Q: The target is a histidine phosphatase family protein from Actinomycetes, a family named for its catalytic histidine, and the sequence may be one domain of it. The binder is a 66-residue minibinder. These are the two starting chains.
Target: MQDLYVVTHPHAEHTAQDVVGGWHNSVLTPAGRRDAGLIAEALKRRRTGTSRAVRITSSDLERCTETSTIIARTLDAPATADTRLREISFGEAEGRPNSWLAQRQVPAPDNNRLDHRGPVAGAETRRDIAARVHECMRELMDDLDHDHIVVTHGFAHTFV
Starting binder: MNSSSSVFIINFRLEYLKKNGKKIKLPLDQIDILKDGKWKTFEYLYLKDVDDDDELLEVIFELVFN

A model of the two together, with the target as the first chain:
Amino acid sequence: MQDLYVVTHPHAEHTAQDVVGGWHNSVLTPAGRRDAGLIAEALKRRRTGTSRAVRITSSDLERCTETSTIIARTLDAPATADTRLREISFGEAEGRPNSWLAQRQVPAPDNNRLDHRGPVAGAETRRDIAARVHECMRELMDDLDHDHIVVTHGFAHTFV
Amino acid sequence: MNSSSSVFIINFRLEYLKKNGKKIKLPLDQIDILKDGKWKTFEYLYLKDVDDDDELLEVIFELVFN
């Protein structure tokens, strides 16, 4: 039986600054680094009594690599980065105020959420991010000799 | 992209039965949410028969990126 842990990074500076994340390379806040320590300890507790070695794979964006580094030190496990685990790209909106994007963003129609790209140049669709994340995850799941910790991003609605 | 001060740990226990094509039964999911320095654990019983890895990946994607 193989364990797969999926972890989202904790609080990052772009959230504190109310700017668009995506591929904007934001670091963890001090509170986020404390929470990464709590995440690492929770994973260590969950792994009590496990014998299979674990590997850590993260998005290469710094908020995820900082998180995976803390986890790796706590678990004494190797960590690597993979660009396929990045957050959805917001293209030219990245690093701009969230209000700038909100003025321009058009909600996805209910019948075509996968291919909705919005009016912002360079942004990804849900289909784009699903394809690259699925490729990465499939490769990890095929490695049956290890358990896996994946450190990535949450695609969460900013508003209700 | 993270909502304010929320972190998810989702643990899947995968029983992989390639040889005889049996459906993968997702075990009891444990979703730990860290908010304001405190853990909340939700037991999330998700009993879904999945036929292959592509269907399983779609379930994982919806839980994490939805």
């Amino acid at each position: 039986m193989q364990d797969l842990y999926v972890v989202t990074h904790p609080h990052a500076e772009h959230t504190a600054q109310d700017v668009v994340g995506g591929w904007h390379n934001s670091v963890l806040t001090p509170a986020g680094r404390r929470d990464a320590g709590l995440i690492a300890e929770a994973l260590k507790r969950r792994r009590t009594g496990t014998s299979r070695a674990v590997r850590i794979t993260s998005s290469d964006l710094e908020r995820c690599t900082e998180t995976s580094t803390i986890i790796a030190r706590t678990l004494d496990a190797p960590a690597t980065a993979d660009t396929r685990l990045r957050e959805i790209s917001f293209g030219e909106a990245e690093g701009r105020p969230n209000s700038w994007l909100a003025q321009r963003q058009v909600p996805a129609p209910d019948n075509n959420r996968l291919d909705h790209r919005g009016p912002v140049a360079g942004a990804e669709t849900r289909r784009d991010i699903a394809a690259r994340v699925h490729e990465c995850m499939r490769e990890l799941m095929d490695d049956l000799d290890h358990d896996h910790i994946v450190v990535t991003h949450g695609f969460a609605h900013t508003f209700v | 992209m993270n909502s304010s001060s929320s972190v998810f740990i989702i643990n899947f226990r995968l029983e992989y039965l390639k040889k005889n094509g049996k459906k993968i039964k997702l075990p009891l999911d444990q979703i730990d949410i860290l908010k304001d320095g405190k853990w909340k654990t939700f037991e999330y019983l998700y009993l879904k028969d999945v036929d292959d890895d592509d269907e399983l990946l779609e379930v994982i994607f919806e839980l994490v990126f939805n």
Which part of the target does the binder face, and how are designs judged?

A: The site combines the target's first strand (Q2 to T8), a helix running from about D35 to R46, a second helix from R126 to M141, and the segment from T152 to V160. It is largely greasy, with charged spots at D3, R46, R126 and R138. The binder lays its first strand beside the target's first strand and its helix against R126 to M141. Every structure and every verdict on binding here is computed; none comes from an experiment. Each round is compared with the template, the best design so far.

Q: Start with N2->Q/R13->M/I60->K/N66->S. In the template, binder R13 packs against target M1 and forms a salt bridge with D3, while I60 packs on M137. N2 has no lasting contact and N66 only grazes the target. Does this set disrupt the binder's predicted association with the target?

A: Yes, predicted association is disrupted, and the template stays as it is. The model no longer settles on a clear placement, so no new contacts can be read. One likely factor is that methionine has no charge to offer D3.

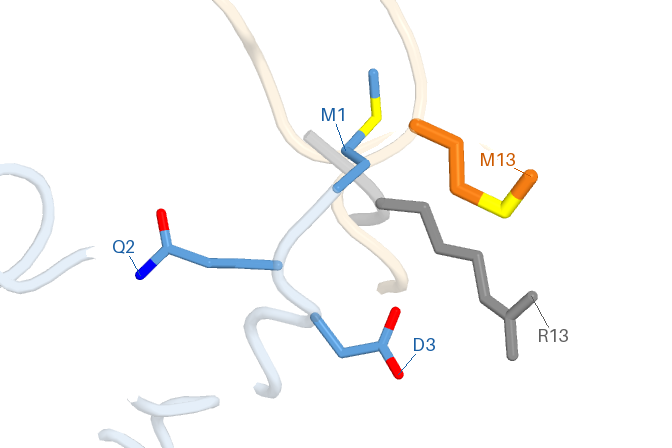
Close-up of R13->M beside target residues M1, Q2 and D3, with the old side chain gray, the new one orange and the target's residues blue. Throughout, dashed lines are the polar contacts of just the one model drawn; only those that persist from model to model count as bonds in the text.

Q: I'm tempted to drop V7->S/L14->I from the panel. V7 packs on target P10 and I39; L14 pairs backbone to backbone with Q2 and packs on M141. Would dropping it mean missing a better predicted binder?

A: No, drop it; predicted binding declines and the template is unchanged. The binder's placement is again uncertain. Leucine and isoleucine are equally greasy and alike in size, and the contacts don't explain the result.

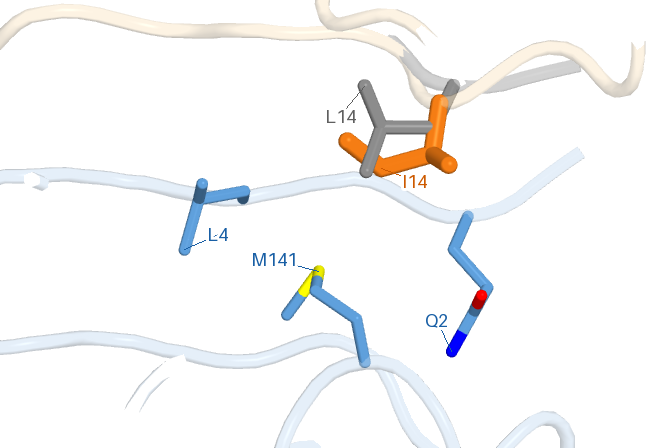
Close-up of L14->I with target residues Q2, L4 and M141.

Q: Next is S4->P/N11->E/L14->I/E62->D. S4 touches nothing steadily. N11 packs on target Y5 and hydrogen-bonds to R46, L14 is as before, and E62 forms a salt bridge with R126. I would appreciate knowing whether this substitution set tends to improve or spoil predicted binding.

A: It tends to spoil it, so none of the four is carried forward. The model finds no dependable arrangement to read contacts from. Aspartate keeps the negative charge of E62 but is shorter, so it may reach R126 less well. The other three changes could matter as much.

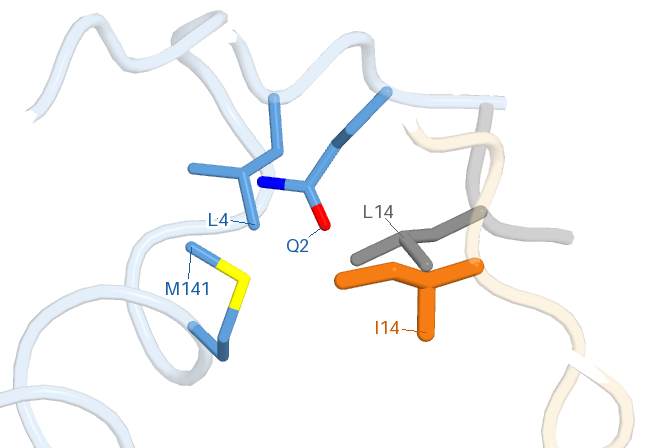
Close-up of L14->I, made together with other substitutions, near target residues Q2, L4 and M141.

Q: Does S3->G/I10->M/L14->F/E62->K disrupt predicted association? S3 brushes target A156, I10 pairs backbone to backbone with V6, L14 does the same with Q2 while packing on M141, and E62 bridges to R126.

A: Yes, it is predicted to be disrupted, and the template stands. The pose is too unsure to show replacement contacts. Lysine at 62 would set a positive charge near the positive R126, a likely source of repulsion, though the round can't single it out.

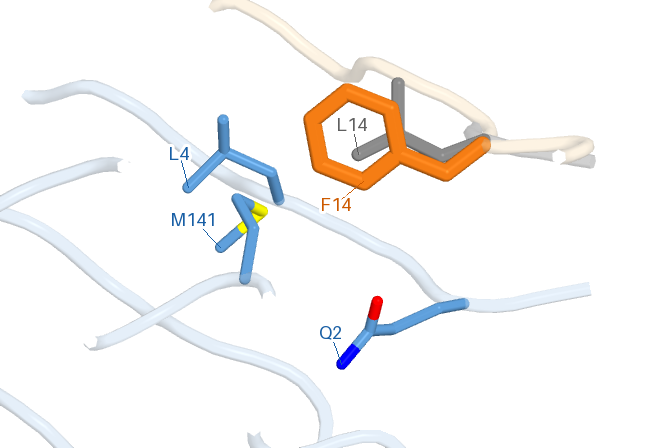
Close-up of L14->F with target residues Q2, L4 and M141.

Q: I'm tempted to drop F8->L/N11->E. F8 makes backbone hydrogen bonds with target T8; N11 packs on Y5 and hydrogen-bonds to R46. Would I lose a better predicted binder?

A: No, drop it; the prediction is weaker binding, and the template keeps F8 and N11. The complex is not placed with confidence. Leucine is still greasy and glutamate could in principle pair with R46, so the contacts leave this decline unexplained.

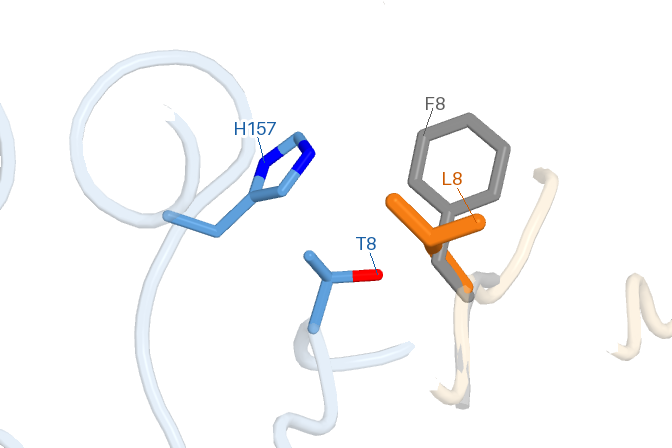
Close-up of F8->L with target residues T8 and H157.

Q: Would R13->W/F61->L tend to improve or spoil predicted binding? R13 packs on target M1 and bridges to D3, and F61 packs on I129 and A130.

A: It tends to spoil it, and neither change is kept. No trustworthy new contacts emerge. As with methionine earlier, tryptophan cannot form the salt bridge to D3, which may contribute; the smaller leucine at 61 may also matter.

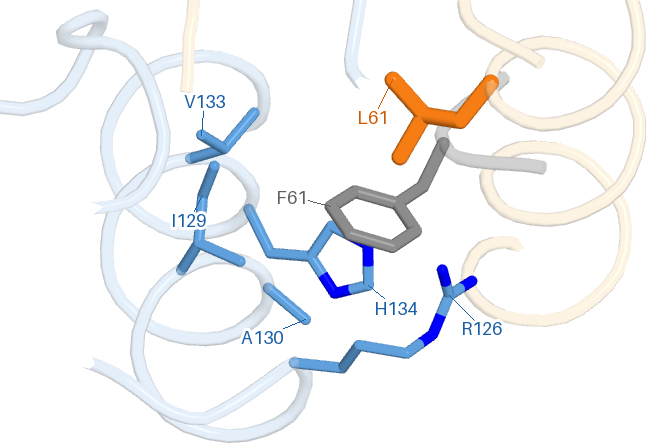
Close-up of F61->L, the variant laid onto the earlier design's pose, with target residues R126, I129, A130, V133 and H134.

Q: Does M1->S/F8->T/N11->I/Q30->E disrupt predicted association? Binder M1 packs on target F90 and F155, F8 hydrogen-bonds to T8 through its backbone, N11 packs on Y5 and hydrogen-bonds to R46, and Q30 also hydrogen-bonds to R46.

A: Yes, disruption is the prediction, and the template is retained. The model gives no firm position for the variant. Isoleucine at 11 has no polar group for R46, a plausible part of the loss among four simultaneous changes.

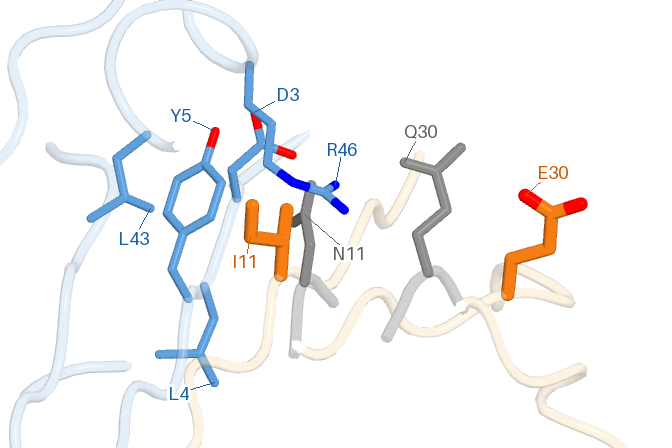
Close-up of N11->I and Q30->E, the variant laid onto the earlier design's pose, with target residues D3, L4, Y5, L43 and R46.

Q: I'm tempted to drop S5->G/D53->I. S5 grazes target H11. D53 packs on M141 but sits near D142, which has the same charge. Would that mean missing a better predicted binder?

A: Yes, keep it; it is predicted to bind better, and both changes enter the template. I53 still packs on M141, while G5 has no lasting contact. Taking a negative charge away from D142 probably helps, though the two substitutions were not separated.

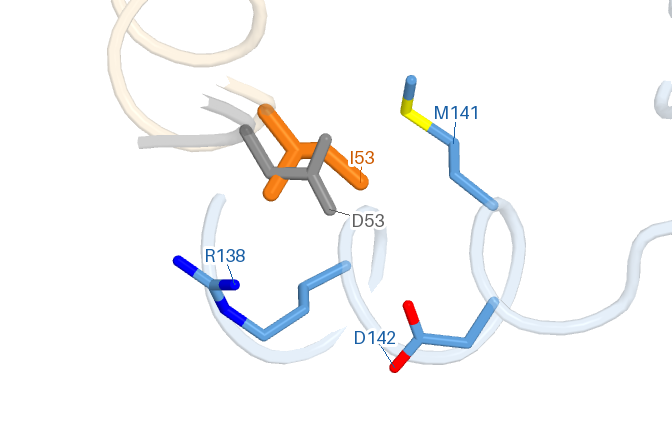
Close-up of D53->I with target residues R138, M141 and D142.

Q: On this new template, consider V7->S/I10->F/L14->I/Y16->R. V7 packs on target P10 and I39, I10 pairs through its backbone with V6, L14 pairs likewise with Q2 and packs on L4, and Y16 has no steady contact. Does the set tend to improve or spoil predicted binding?

A: It tends to improve it, by a large margin, and all four are carried forward. S7 hydrogen-bonds to the backbone of T8 and still packs on P10. F10 keeps its backbone pairing and adds packing on A156 and F159. I14 keeps its pairing and packs on L4 and M141. R16 hydrogen-bonds to Q2 and to the backbone of M141, and packs on L144. The larger, aromatic F10 may suit this greasy patch, but the credit stays shared. V7->S/L14->I declined without these partners on the starting template, so context seems to matter.

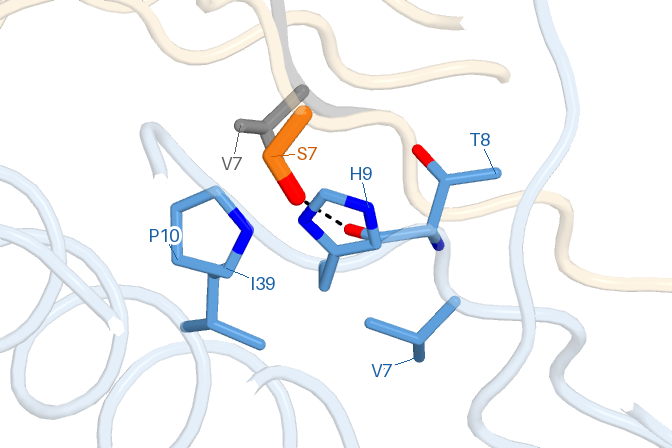
Close-up of V7->S with target residues V7, T8, H9, P10 and I39.

Q: Does L34->Y/L57->Y/E58->T/E62->Q disrupt predicted association? L34 packs on target D35, L38 and I39. L57 packs on H134, M137 and R138, with a backbone hydrogen bond to H134. E58 lightly touches H134, and E62 bridges to R126.

A: Yes, predicted association is disrupted, so the template is unchanged. Y34 now packs only on A42, Y57 keeps H134 and M137 but loses R138 and the backbone bond, and positions 58 and 62 lose steady contact. Glutamine is uncharged, so losing the salt bridge to R126 is a likely cost.

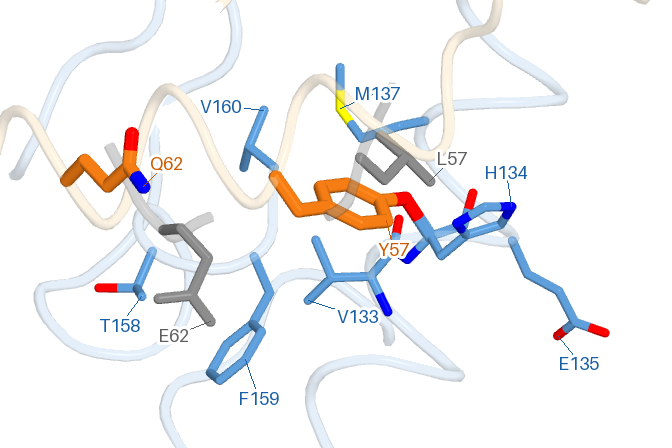
Close-up of L57->Y and E62->Q, the old binder laid onto the new pose, with target residues V133, H134, E135, M137, T158, F159 and V160.

Q: I'm tempted to drop F10->I/F12->N. F10 pairs with target V6 and packs on A156 and F159; F12 pairs with L4 and packs on L4 and V6. Would I miss a better predicted binder?

A: No, drop it; predicted binding falls sharply, and both phenylalanines stay. The model loses its clear view of the complex. Small, polar asparagine is probably a poor match for greasy L4 and V6, though F10->I may share the blame.

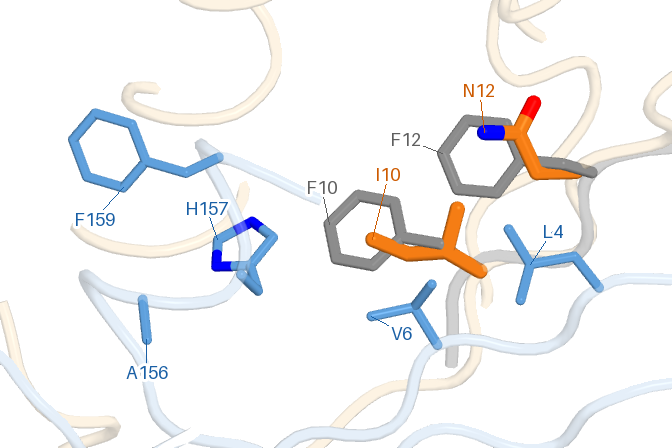
Close-up of F10->I and F12->N with target residues L4, V6, A156, H157 and F159.

Q: Does D32->H/L34->W tend to improve or spoil predicted binding? D32 forms a salt bridge with target R46, and L34 packs on D35, L38 and I39.

A: It tends to spoil it, and the template holds. H32 still hydrogen-bonds to R46 and packs on it; W34 packs on L38, I39 and A42. Elsewhere, backbone hydrogen bonds from D36 and G37 to D35 disappear. Losing aspartate's negative charge opposite R46 is a probable factor.

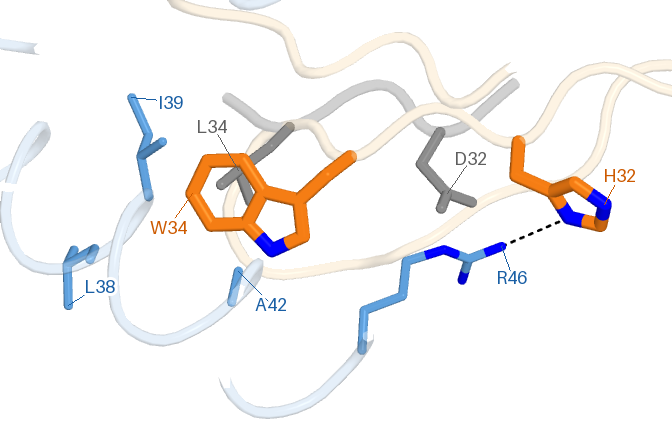
Close-up of L34->W and D32->H, the old binder laid onto the new pose, with target residues L38, I39, A42 and R46.

Q: Does S3->A/F8->Y/I14->S/E15->A disrupt predicted association? S3 skims target T15. F8 bonds to T8 through its backbone and packs on F155, A156 and V160. I14 pairs with Q2 and packs on L4 and M141, and E15 packs on M1.

A: Yes, the prediction is disruption, and nothing is carried forward. Y8 keeps the backbone bonds but packs only on A156. S14 hydrogen-bonds to Q2 yet loses L4 and M141, and A15 hardly meets M1. R16 also loses its hydrogen bonds to Q2 and M141. Serine's small, polar side chain likely gives up useful greasy contact at 14.

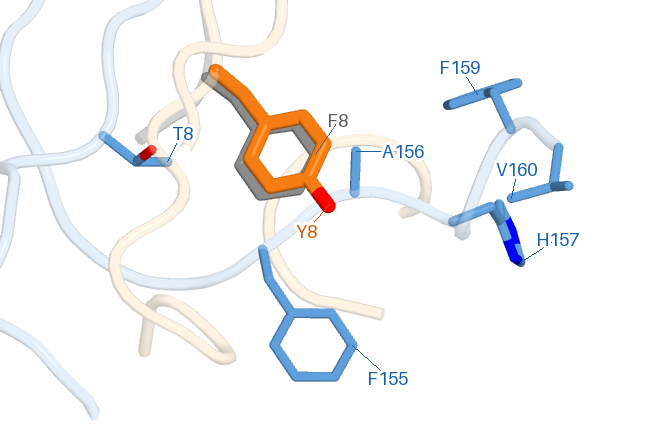
Close-up of F8->Y with target residues T8, F155, A156, H157, F159 and V160.

Q: I'm tempted to drop N20->D/E58->S, since N20 touches nothing steadily and E58 only brushes target H134. Would that mean missing a better predicted binder?

A: Yes, keep it; it is predicted to bind better, and both changes join the template. D20 still has no steady contact and S58 still only brushes H134. Nearby, D54 gains a hydrogen bond to H134 while L57 loses its backbone bond there. These mixed shifts don't clearly explain the gain.

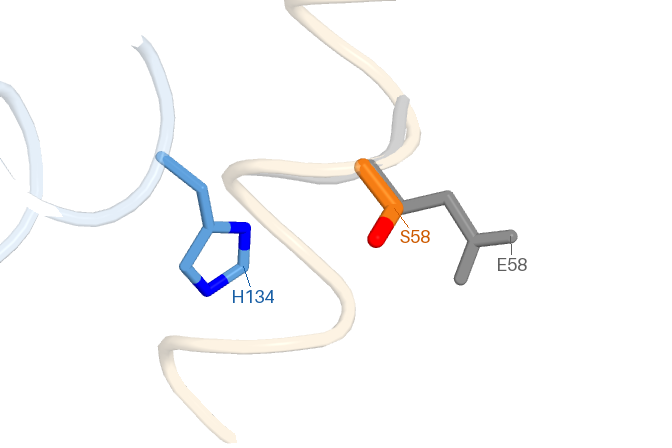
Close-up of E58->S with target residue H134.

Q: Does N2->S/G5->S/F10->I/N66->E tend to improve or spoil predicted binding? N2 lightly meets target T15 and F155, and G5 lightly meets P10, H11 and T15. F10 pairs with V6 and packs on V6 and A156. N66 packs on A156 and hydrogen-bonds to T158.

A: It tends to spoil it, and badly; the template is kept. S2 has no steady contact, and S5 packs on H11. I10 keeps its backbone pairing but packs on F159 instead, and E66 makes a backbone hydrogen bond to H157 in place of the T158 bond. Isoleucine's smaller, non-aromatic side chain may fill this patch less well, but four changes came together.

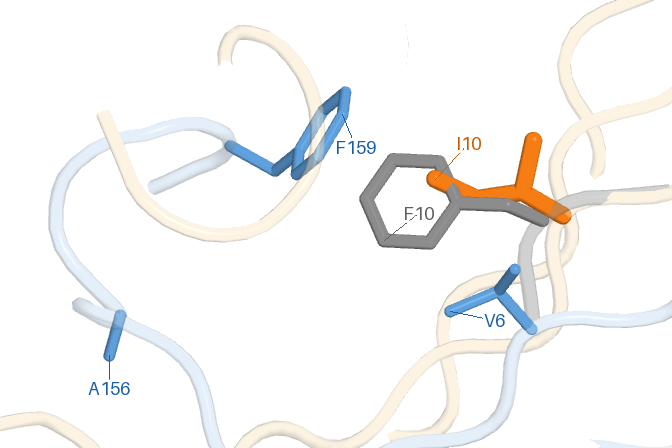
Close-up of F10->I with target residues V6, A156 and F159.

Q: Does F8->L/N11->E/K25->R/I31->V disrupt predicted association? F8 bonds to target T8 through its backbone and packs on A156 and V160. N11 hydrogen-bonds to R46 and packs on it, K25 has no steady contact, and I31 packs on F159.

A: No, association is predicted to be promoted, and all four enter the template. L8 keeps the backbone bonds and packs on A156 and F159. E11 packs on Y5 and forms a salt bridge with R46, despite lying near the like-charged D3. R25 remains without contact, and V31 still packs on F159. The charge pairing at R46 may help. F8->L/N11->E declined on the starting template, so the benefit appears to depend on the surrounding design.

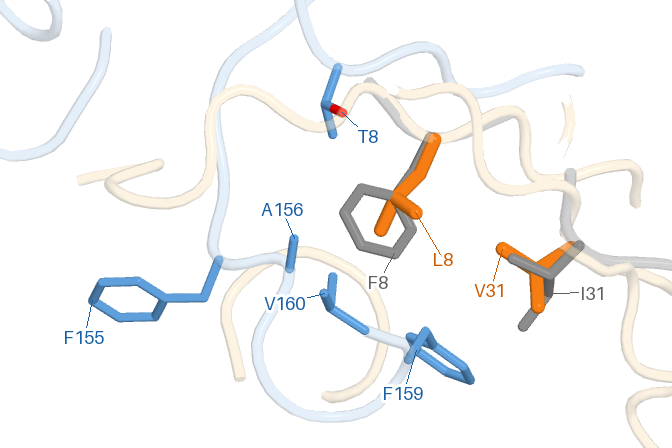
Close-up of F8->L and I31->V with target residues T8, F155, A156, F159 and V160.

Q: Which design finishes as the overall best?

A: This last one, predicted to be far better than the start, with a confidently modelled interface.
Final binder: MNSSGSSLIFEFRIERLKKDGKKIRLPLDQVDILKDGKWKTFEYLYLKDVDDIDELLSVIFELVFN

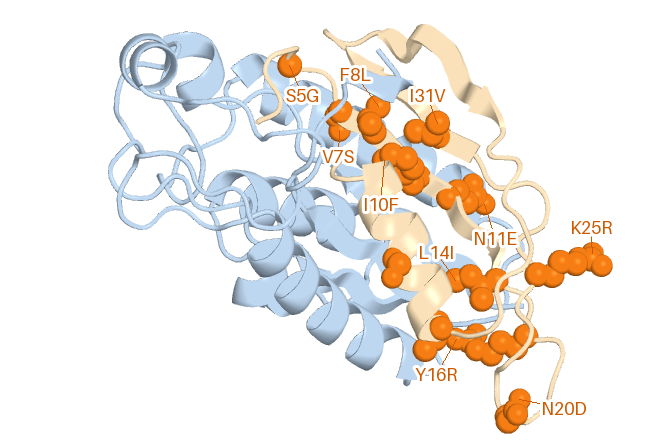
The whole final complex, with the target pale blue, the binder pale orange and the side chains that differ from the start shown as orange spheres.

Q: What does this target want from a binder?

A: The predictions favor a first strand paired along target Q2 to T8, with greasy side chains at binder positions 8, 10, 12 and 14. Phenylalanine looks best supported at 10: F10->I appears in both sharp declines, though never alone. Phenylalanine also seems the safer choice at 12, where asparagine was tried only in one of those declines. At 8 and 14, leucine and isoleucine work in the final setting, but not in every earlier one. Serine at 7 likewise depends on context.

Around R46, the predictions favor acids at binder 11 and 32. Against the target's R126 to M141 helix, they favor greasy residues at 53, 57, 60 and 61, with D54 facing R138 and E62 facing R126. Aspartate, lysine and glutamine at 62 all appear in declining sets, so keeping glutamate is sensible, if unproven. Leucine at 34 suits the patch near L38 and I39 better than the bulkier aromatics in the sets tried, and arginine at 16 adds polar contacts to Q2 and M141.

What to avoid, on these predictions, is a polar residue in the greasy strand contacts, a positive charge facing R126, or a negative one beside D142. Because most changes were tested in groups, these are preferences to test, not rules.